The target is a bacterial CSD domain-containing protein.

Target sequence: MAKMTGTVKWFSARRGYGFISDETEKDYFVHFSEIQTEGFRTLKPGQQVTFEAAEDEQGRELAKEVYPEDAVAEEEELGTSEAGL

Starting minibinder sequence: SMSLADKMDIFMDKALEVAKRDPKKVREFVKDFLIRNGLASGKKKERRINDTYNMVMIFIEMELEKEKKAQQ

Folding the sequences together gives this model.
């Protein structure tokens, strides 16, 4: 419901989950299925995202509908060595 | 040396093993890991420990459920 802004604390592509911290440094669990990208659903530490705060049945904090604010970064790599060959 | 993501993967694997042997010890395992690695200190120490413990328990529940389905 409420949209929030956060920063990816870490994310494990191997396991498909990670943590997002909001502005108050509160952590939210994120599963890869909540990542709203067209390609490979992964996040990088320090990546800015928007998400909806939710809770599981036990009141544990979850992040749903996670949108990377800079989704282009994963495609472009900002003109790395591939682009400069 | 190991990236944070690699360290967290190993930590989560170990947390799952602790949960399988004695679920009541998971919180202390999480606390010890965070303190030993400098990830929980200062004014937010207890909040960091609580948040991480909750996330670890979600992970454990998901992994145990996946193991049950893989047995079919």
């Amino acid at each position: 419901m409420a949209k929030m802004t956060g920063t990816v604390k870490w994310f494990s592509a191997r396991r498909g989950y990670g943590f997002i911290s909001d502005e108050t440094e509160k952590d939210y669990f994120v599963h890869f299925s909540e990542i709203q990208t067209e390609g490979f659903r992964t996040l990088k530490p320090g990546q800015q995202v928007t998400f909806e705060a939710a809770e599981d049945e036990q009141g544990r904090e979850l992040a749903k509908e996670v949108y990377p604010e800079d989704a282009v970064a994963e495609e472009e790599e900002l003109g790395t060595s591939e682009a400069g060959l | 040396s190991m990236s944070l993501a690699d360290k967290m993967d190993i930590f989560m694997d170990k947390a799952l093993e602790v949960a399988k042997r004695d679920p009541k010890k998971v919180r202390e395992f999480v606390k010890d890991f965070l303190i030993r690695n400098g990830l929980a200190s200062g004014k937010k120490k207890e909040r960091r420990i609580n948040d991480t413990y909750n996330m670890v328990m979600i992970f454990i529940e998901m992994e145990l459920e996946k193991e049950k389905k893989a047995q079919q």

Every structure and binding outcome described here is a computed prediction, and none is an experimental measurement.

## Trial 1: Along helix 3

What does R48K/M55G/M57S do to the starting design? The variant ranks far higher and becomes the working design. Binder Lys48 stays near the like-charged target Lys9, as the arginine did, but adds a salt bridge to target Asp27 and a hydrogen bond to the Glu25 backbone. Ser57 hydrogen-bonds to target Arg60, which Met57 only grazed.

Gly55 gives up methionine's packing against target Phe19, Asp27, Tyr28 and Phe29. Removing that bulk may let the helix settle differently, since binder Asp51 now pairs with target Lys26 and bonds to the Asp27 backbone. The mutations arrive together, so none can claim the gain alone.

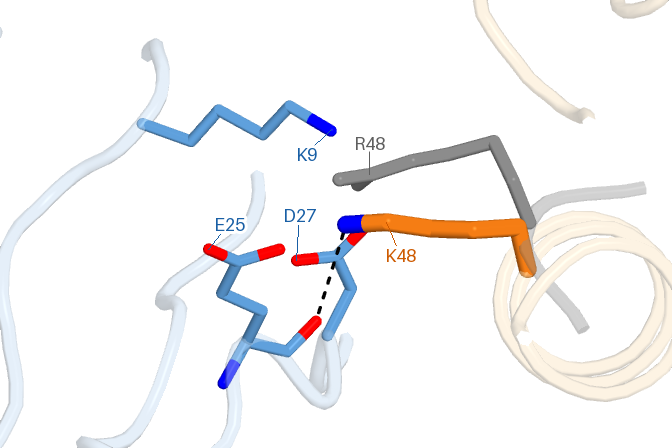
R48K beside target Lys9, Glu25 and Asp27, with the old side chain gray, the new one orange and the target's residues blue. Only one of the repeated predictions is pictured each time, with dashes for its possible hydrogen bonds; the text counts only contacts that most of the models share.

## Trial 2: Positions 47, 59 and 62

How does R47Q/F59V/M62Y fare? It ranks lower than the working design. Binder Arg47 hydrogen-bonds to target Thr24 and rests on Lys26, while the shorter glutamine only brushes Lys26. Val59 keeps phenylalanine's contact with target Tyr17 and Phe29 but misses Arg15, and Tyr62 keeps methionine's contact with His31 but loses Phe29. Each position covers less of the target, which plausibly explains the drop.

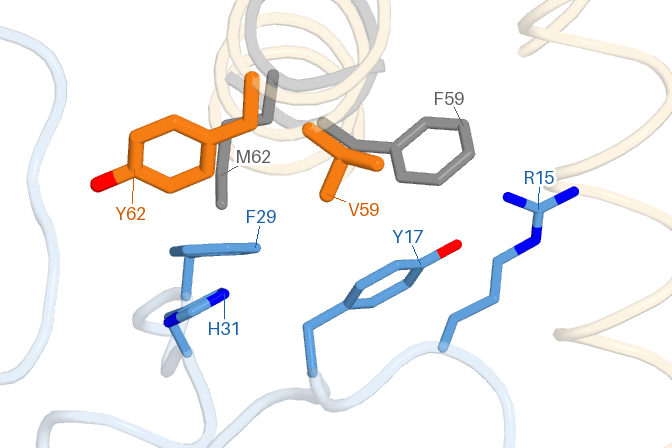
F59V and M62Y with target Arg15, Tyr17, Phe29 and His31.

## Trial 3: Positions 4 and 51

What comes of L4M/D51N? This pair underperforms in silico. On helix 1, Met4 fails to hold leucine's contact with target Trp10. On helix 3, Asn51 removes a negative charge near target Asp27 and gains a hydrogen bond to target Glu61, but forfeits the Lys26 salt bridge and the bond to the Asp27 backbone. Easing the repulsion apparently does not cover the combined losses.

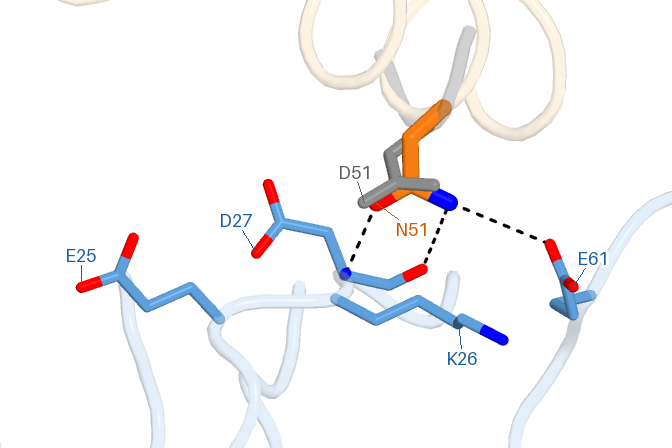
D51N among target Glu25, Lys26, Asp27 and Glu61.

## Trial 4: Tryptophan at 54

How does a large ring from N54W suit helix 3? The mutant ranks far worse. Binder Asn54 lies against target Arg60, and tryptophan keeps that contact while adding target Glu61. Elsewhere, binder Arg47 comes away from target Lys26. These contacts hardly explain so large a fall, though the ring may be too bulky for the helix to sit comfortably.

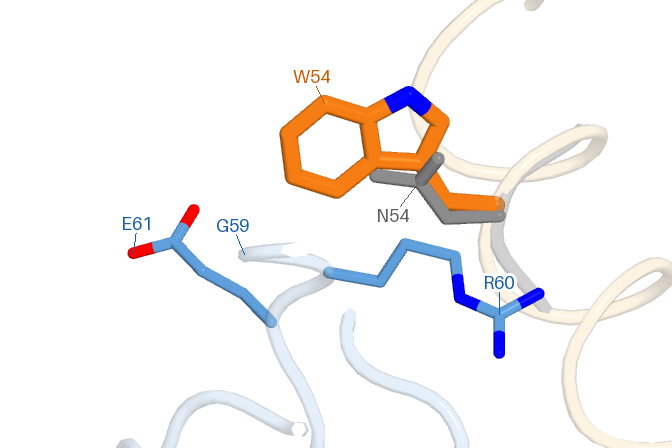
N54W next to target Gly59, Arg60 and Glu61.

## Trial 5: Two acidic residues

What happens with D9E/E61I? It outperforms the working design in silico and takes its place. On helix 1, Glu9 keeps aspartate's hydrogen bond to target Ser12 and salt bridge to Arg14. It loses a bond to Tyr17, but its longer side chain lies against Ser12 and Arg15.

Binder Ile61 only skims target Arg60, giving up glutamate's salt bridge there and its hydrogen bond to Gln58. Exposed salt bridges often contribute little because water competes for both charges, which may make the loss affordable. Either mutation could be behind the improvement.

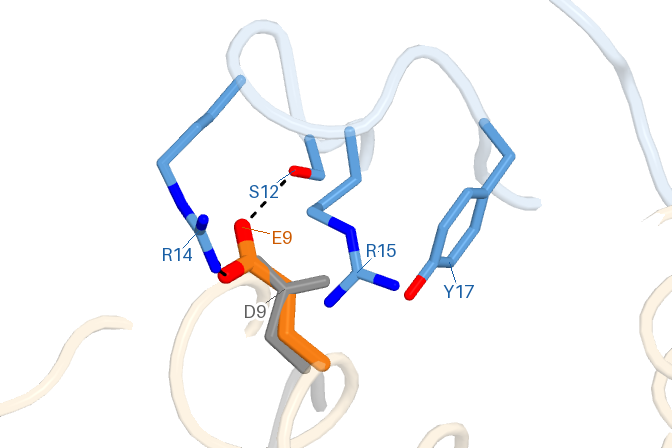
D9E with target Ser12, Arg14, Arg15 and Tyr17.

## Trial 6: Two basic residues

What is the effect of K44V/R47N? The design ranks much lower. Binder Lys44, in the loop before helix 3, forms a salt bridge with target Glu25, and both it and Arg47 hydrogen-bond to the Thr24 backbone. Neither replacement keeps a steady hold on the target. This acidic edge seems to call for long, positively charged side chains.

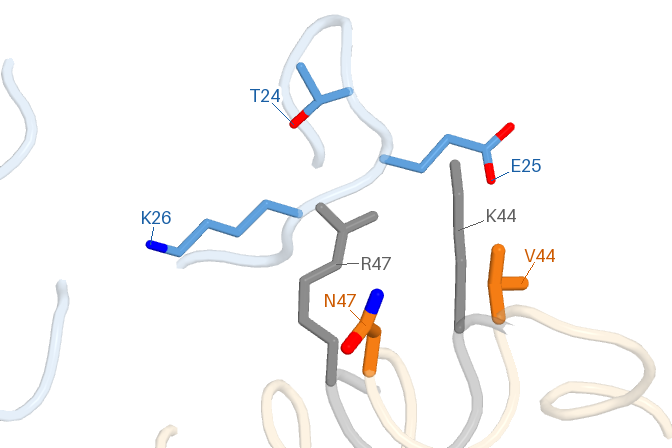
K44V and R47N near target Thr24, Glu25 and Lys26.

## Trial 7: Tryptophans at 13 and 58

Where does D13W/I58W land? It ranks far below the working design, and its position on the target cannot be predicted reliably. Binder Asp13 had formed a salt bridge with target Arg15, and Ile58 had nestled against target Phe29, Arg60 and Leu62. Losing the charge or crowding that hydrophobic site could each be responsible.

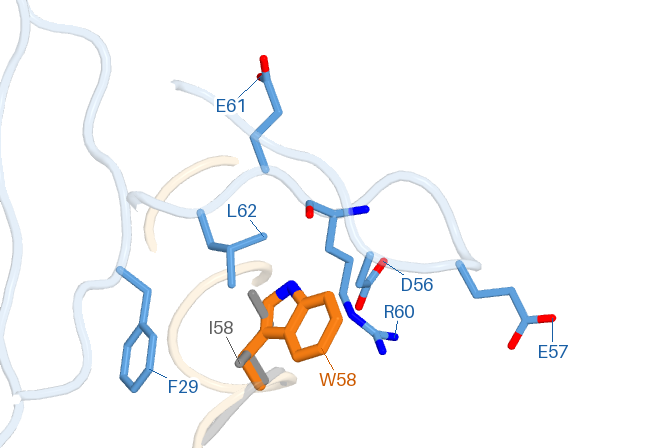
I58W laid onto the earlier design's pose, with target Phe29, Asp56, Glu57, Arg60, Glu61 and Leu62.

## Trial 8: Serine at 56

How much does V56S change things? It underperforms badly in silico, leaving no dependable model of the complex. Binder Val56 makes only glancing contact with target Phe19, so the interface offers little explanation. One possibility is that valine supports the binder's own hydrophobic packing, which a small polar serine would weaken.

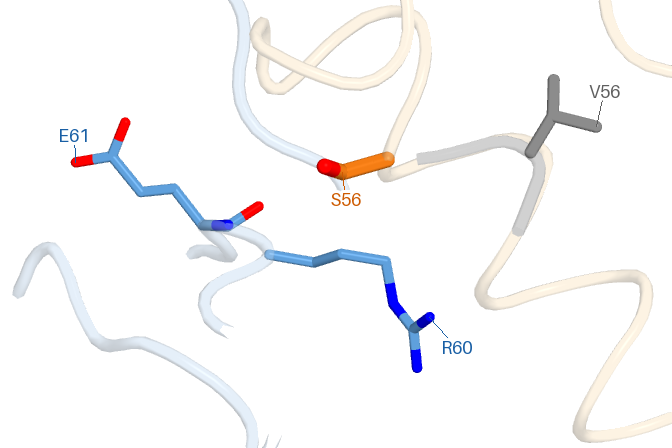
V56S laid onto the earlier design's pose, with target Arg60 and Glu61.

## Trial 9: Positions 4, 44 and 63

What follows from L4A/K44N/E63I? The variant ranks far worse, and its placement is uncertain. Alanine has less surface than binder Leu4 to offer target Trp10, and asparagine cannot reproduce Lys44's salt bridge to target Glu25. Binder Glu63 had only brushed target Arg15. The first two mutations are the more obvious suspects, but the trial does not separate them.

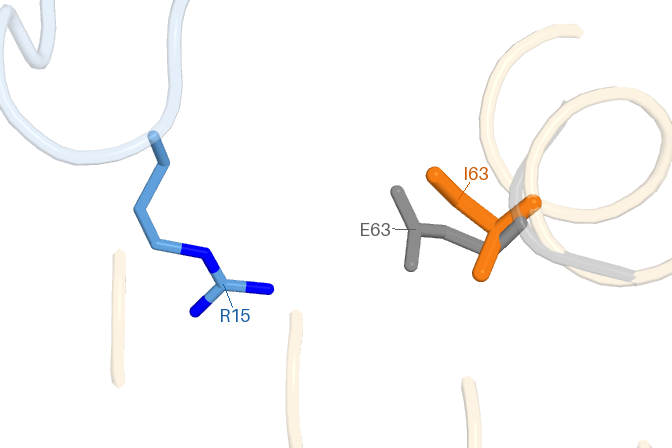
E63I laid onto the earlier design's pose, beside target Arg15.

## Trial 10: Positions 9, 61 and 62

How does E9D/I61V/M62Q compare? It ranks lower. Binder Asp9 recovers its hydrogen bond to target Tyr17 but lacks glutamate's packing on Ser12 and Arg15. Val61 loses isoleucine's light touch on target Arg60, and polar Gln62 scarcely meets the target Phe29 and His31 rings that methionine covered. Reduced packing is a likely common thread.

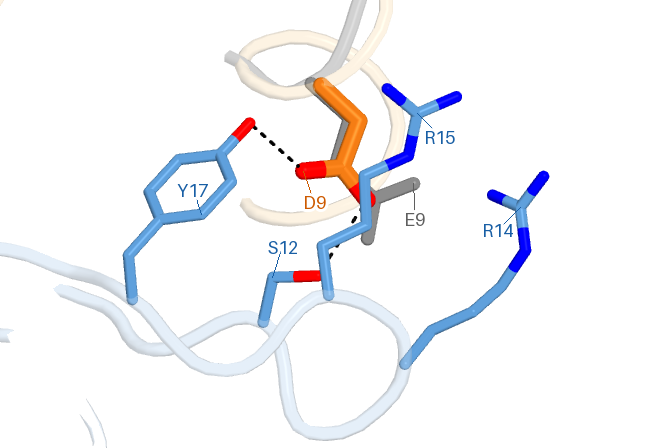
E9D with target Ser12, Arg14, Arg15 and Tyr17.

## Trial 11: Aromatics at 54 and 58

What do the rings of N54Y/I58F bring? A much lower rank, with no trustworthy binding pose. Binder Asn54 and Ile58 sit a helical turn apart, and both lie against target Arg60. Together with the earlier tryptophan variants, this suggests limited room along that face of helix 3, although only position 54 has been tested alone.

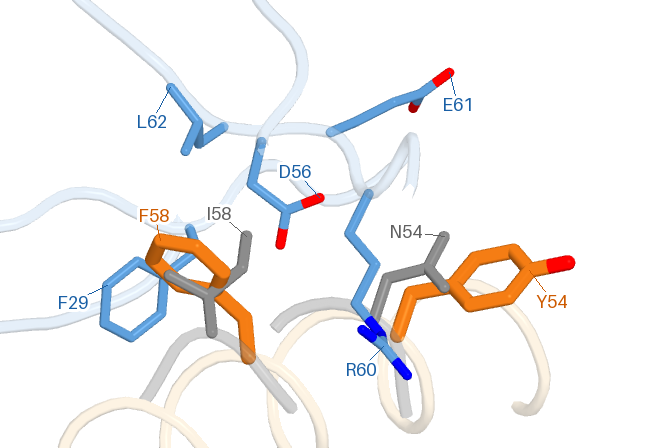
N54Y and I58F with target Phe29, Asp56, Arg60, Glu61 and Leu62.

## Trial 12: Positions 4, 9 and 54

How does L4F/E9M/N54W perform? It underperforms by a wide margin in silico, and the model cannot settle on a pose. Methionine lacks the charge that binder Glu9 presents to target Arg14, and phenylalanine changes the shape that meets target Trp10. N54W already ranked far worse alone, so little can be concluded about its companions.

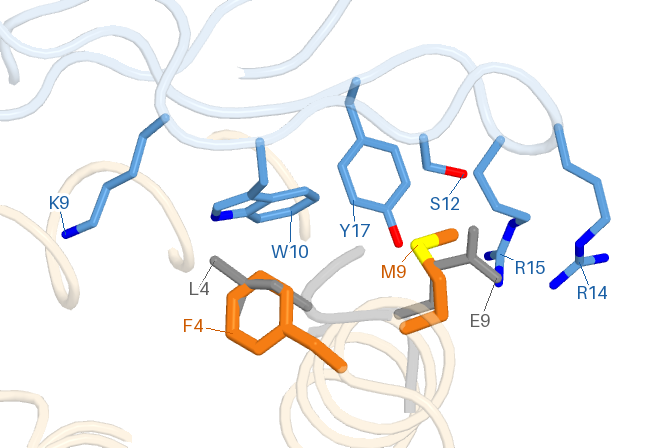
L4F and E9M laid onto the earlier design's pose, with target Lys9, Trp10, Ser12, Arg14, Arg15 and Tyr17.

## Trial 13: Positions 12 and 44

What about M12I/K44S? This pair ranks far lower, again without a reliable pose. On helix 1, flexible Met12 rests on target Tyr17, a fit that stiffer, branched isoleucine may not match. Serine also removes the charge and reach that binder Lys44 uses at target Thr24 and Glu25.

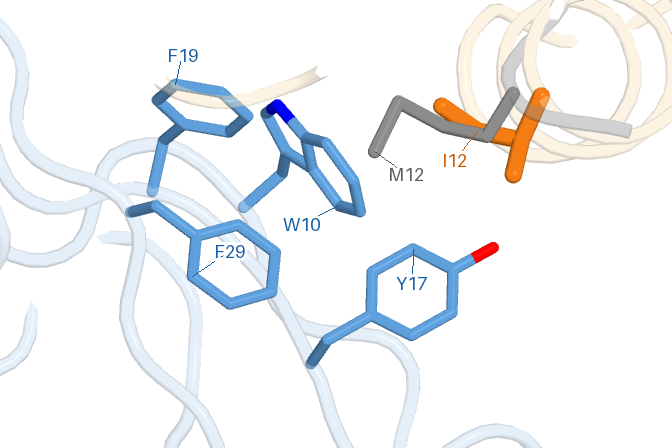
M12I laid onto the earlier design's pose, with target Trp10, Tyr17, Phe19 and Phe29.

## Trial 14: Methionine at 57

What happens when S57M restores the starting residue? The variant ranks higher and becomes the working design. Both side chains lie against target Arg60, so the contacts do not explain the gain. Serine's hydrogen bond had already disappeared in trial 5, and methionine may offer more nonpolar surface or a steadier helix. This hints that the gain in trial 1 owed more to R48K, M55G or both.

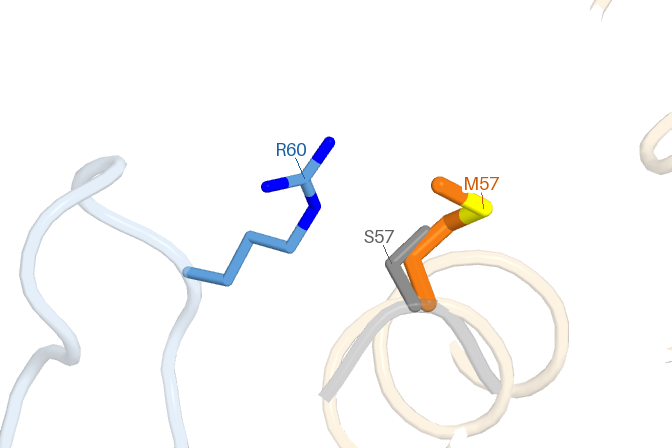
S57M against target Arg60.

## Trial 15: Positions 57 and 61

Where does M57E/I61F rank? Far below the working design. Binder Glu57 keeps the packing on target Arg60 and adds a salt bridge and a backbone hydrogen bond. However, Phe61 merely grazes Arg60, whereas Ile61 now lies against target Gln58. Farther away, binder Leu4 leaves target Trp10, and Lys48 loses its links to target Glu25 and Asp27. The local gain may come at the price of a poorer overall fit.

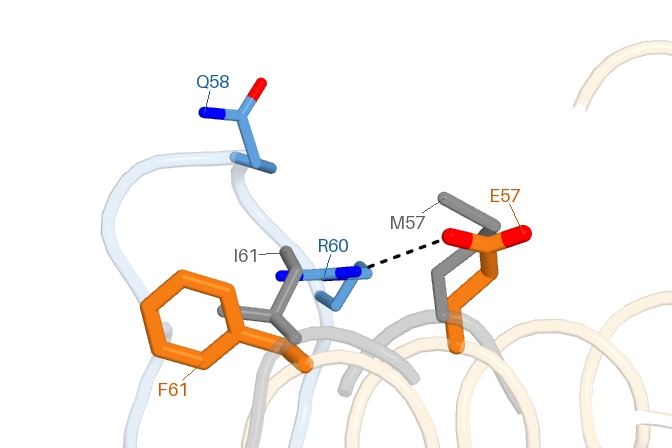
M57E and I61F with target Gln58 and Arg60.

## Trial 16: Positions 5, 44 and 51

What results from A5G/K44D/D51E? The variant ranks much worse. Binder Ala5 only skimmed the target around Trp10, and glycine touches less still and tends to loosen helices. Asp44 reverses the charge facing target Glu25 and loses contact. Glu51 keeps the bond to the target Asp27 backbone but loses aspartate's salt bridge to Lys26. Binder Arg47 and Asn54 also lose hydrogen bonds to the target backbone, suggesting a wider disturbance.

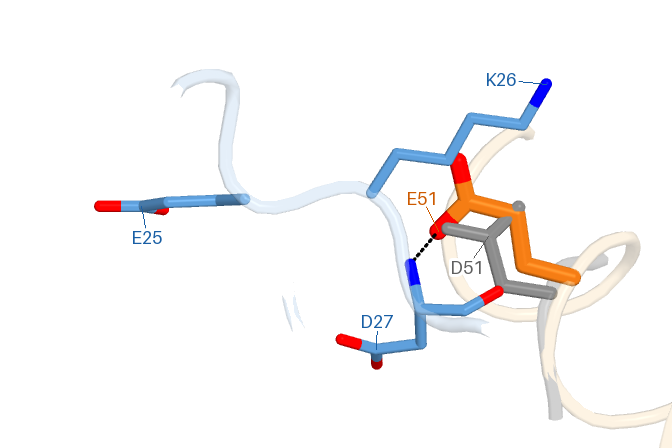
D51E beside target Glu25, Lys26 and Asp27.

## The resulting design

The best design is the one from trial 14. It carries D9E/R48K/M55G/E61I, ranks far higher than the start and has a confidently predicted interface.

Final sequence: SMSLADKMEIFMDKALEVAKRDPKKVREFVKDFLIRNGLASGKKKERKINDTYNGVMIFIIMELEKEKKAQQ

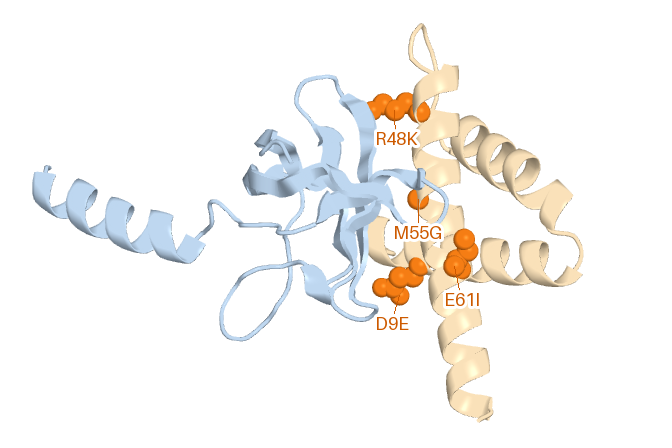
The whole final complex, with the target pale blue, the binder pale orange and side chains that differ from the start as orange spheres.

## What this target wants

The predictions favor hydrophobic cover for the target's exposed rings: binder Leu4 and Met8 on Trp10, Met12 and Phe59 on Tyr17, and Ile58, Phe59 and Met62 on Phe29, with Met62 also reaching His31. Binder Met57 and Ile61 add nonpolar contact with target Arg60 and Gln58.

Around that core, they favor complementary charges. Acidic binder residues at 9 and 13 meet target Arg14 and Arg15. Long basic ones at 44, 47 and 48 engage the target from Thr24 to Asp27, and binder Asp51 pairs with target Lys26. Most of these preferences are inferred from mutations made in groups.

The predictions also favor keeping helix 3 compact where it faces the target, with Asn54 and Gly55. The clearest things to avoid are tryptophan at binder position 54 and serine at 56, each costly on its own. Aromatics at 58 and replacements for Lys44 also appear only in variants that rank far lower.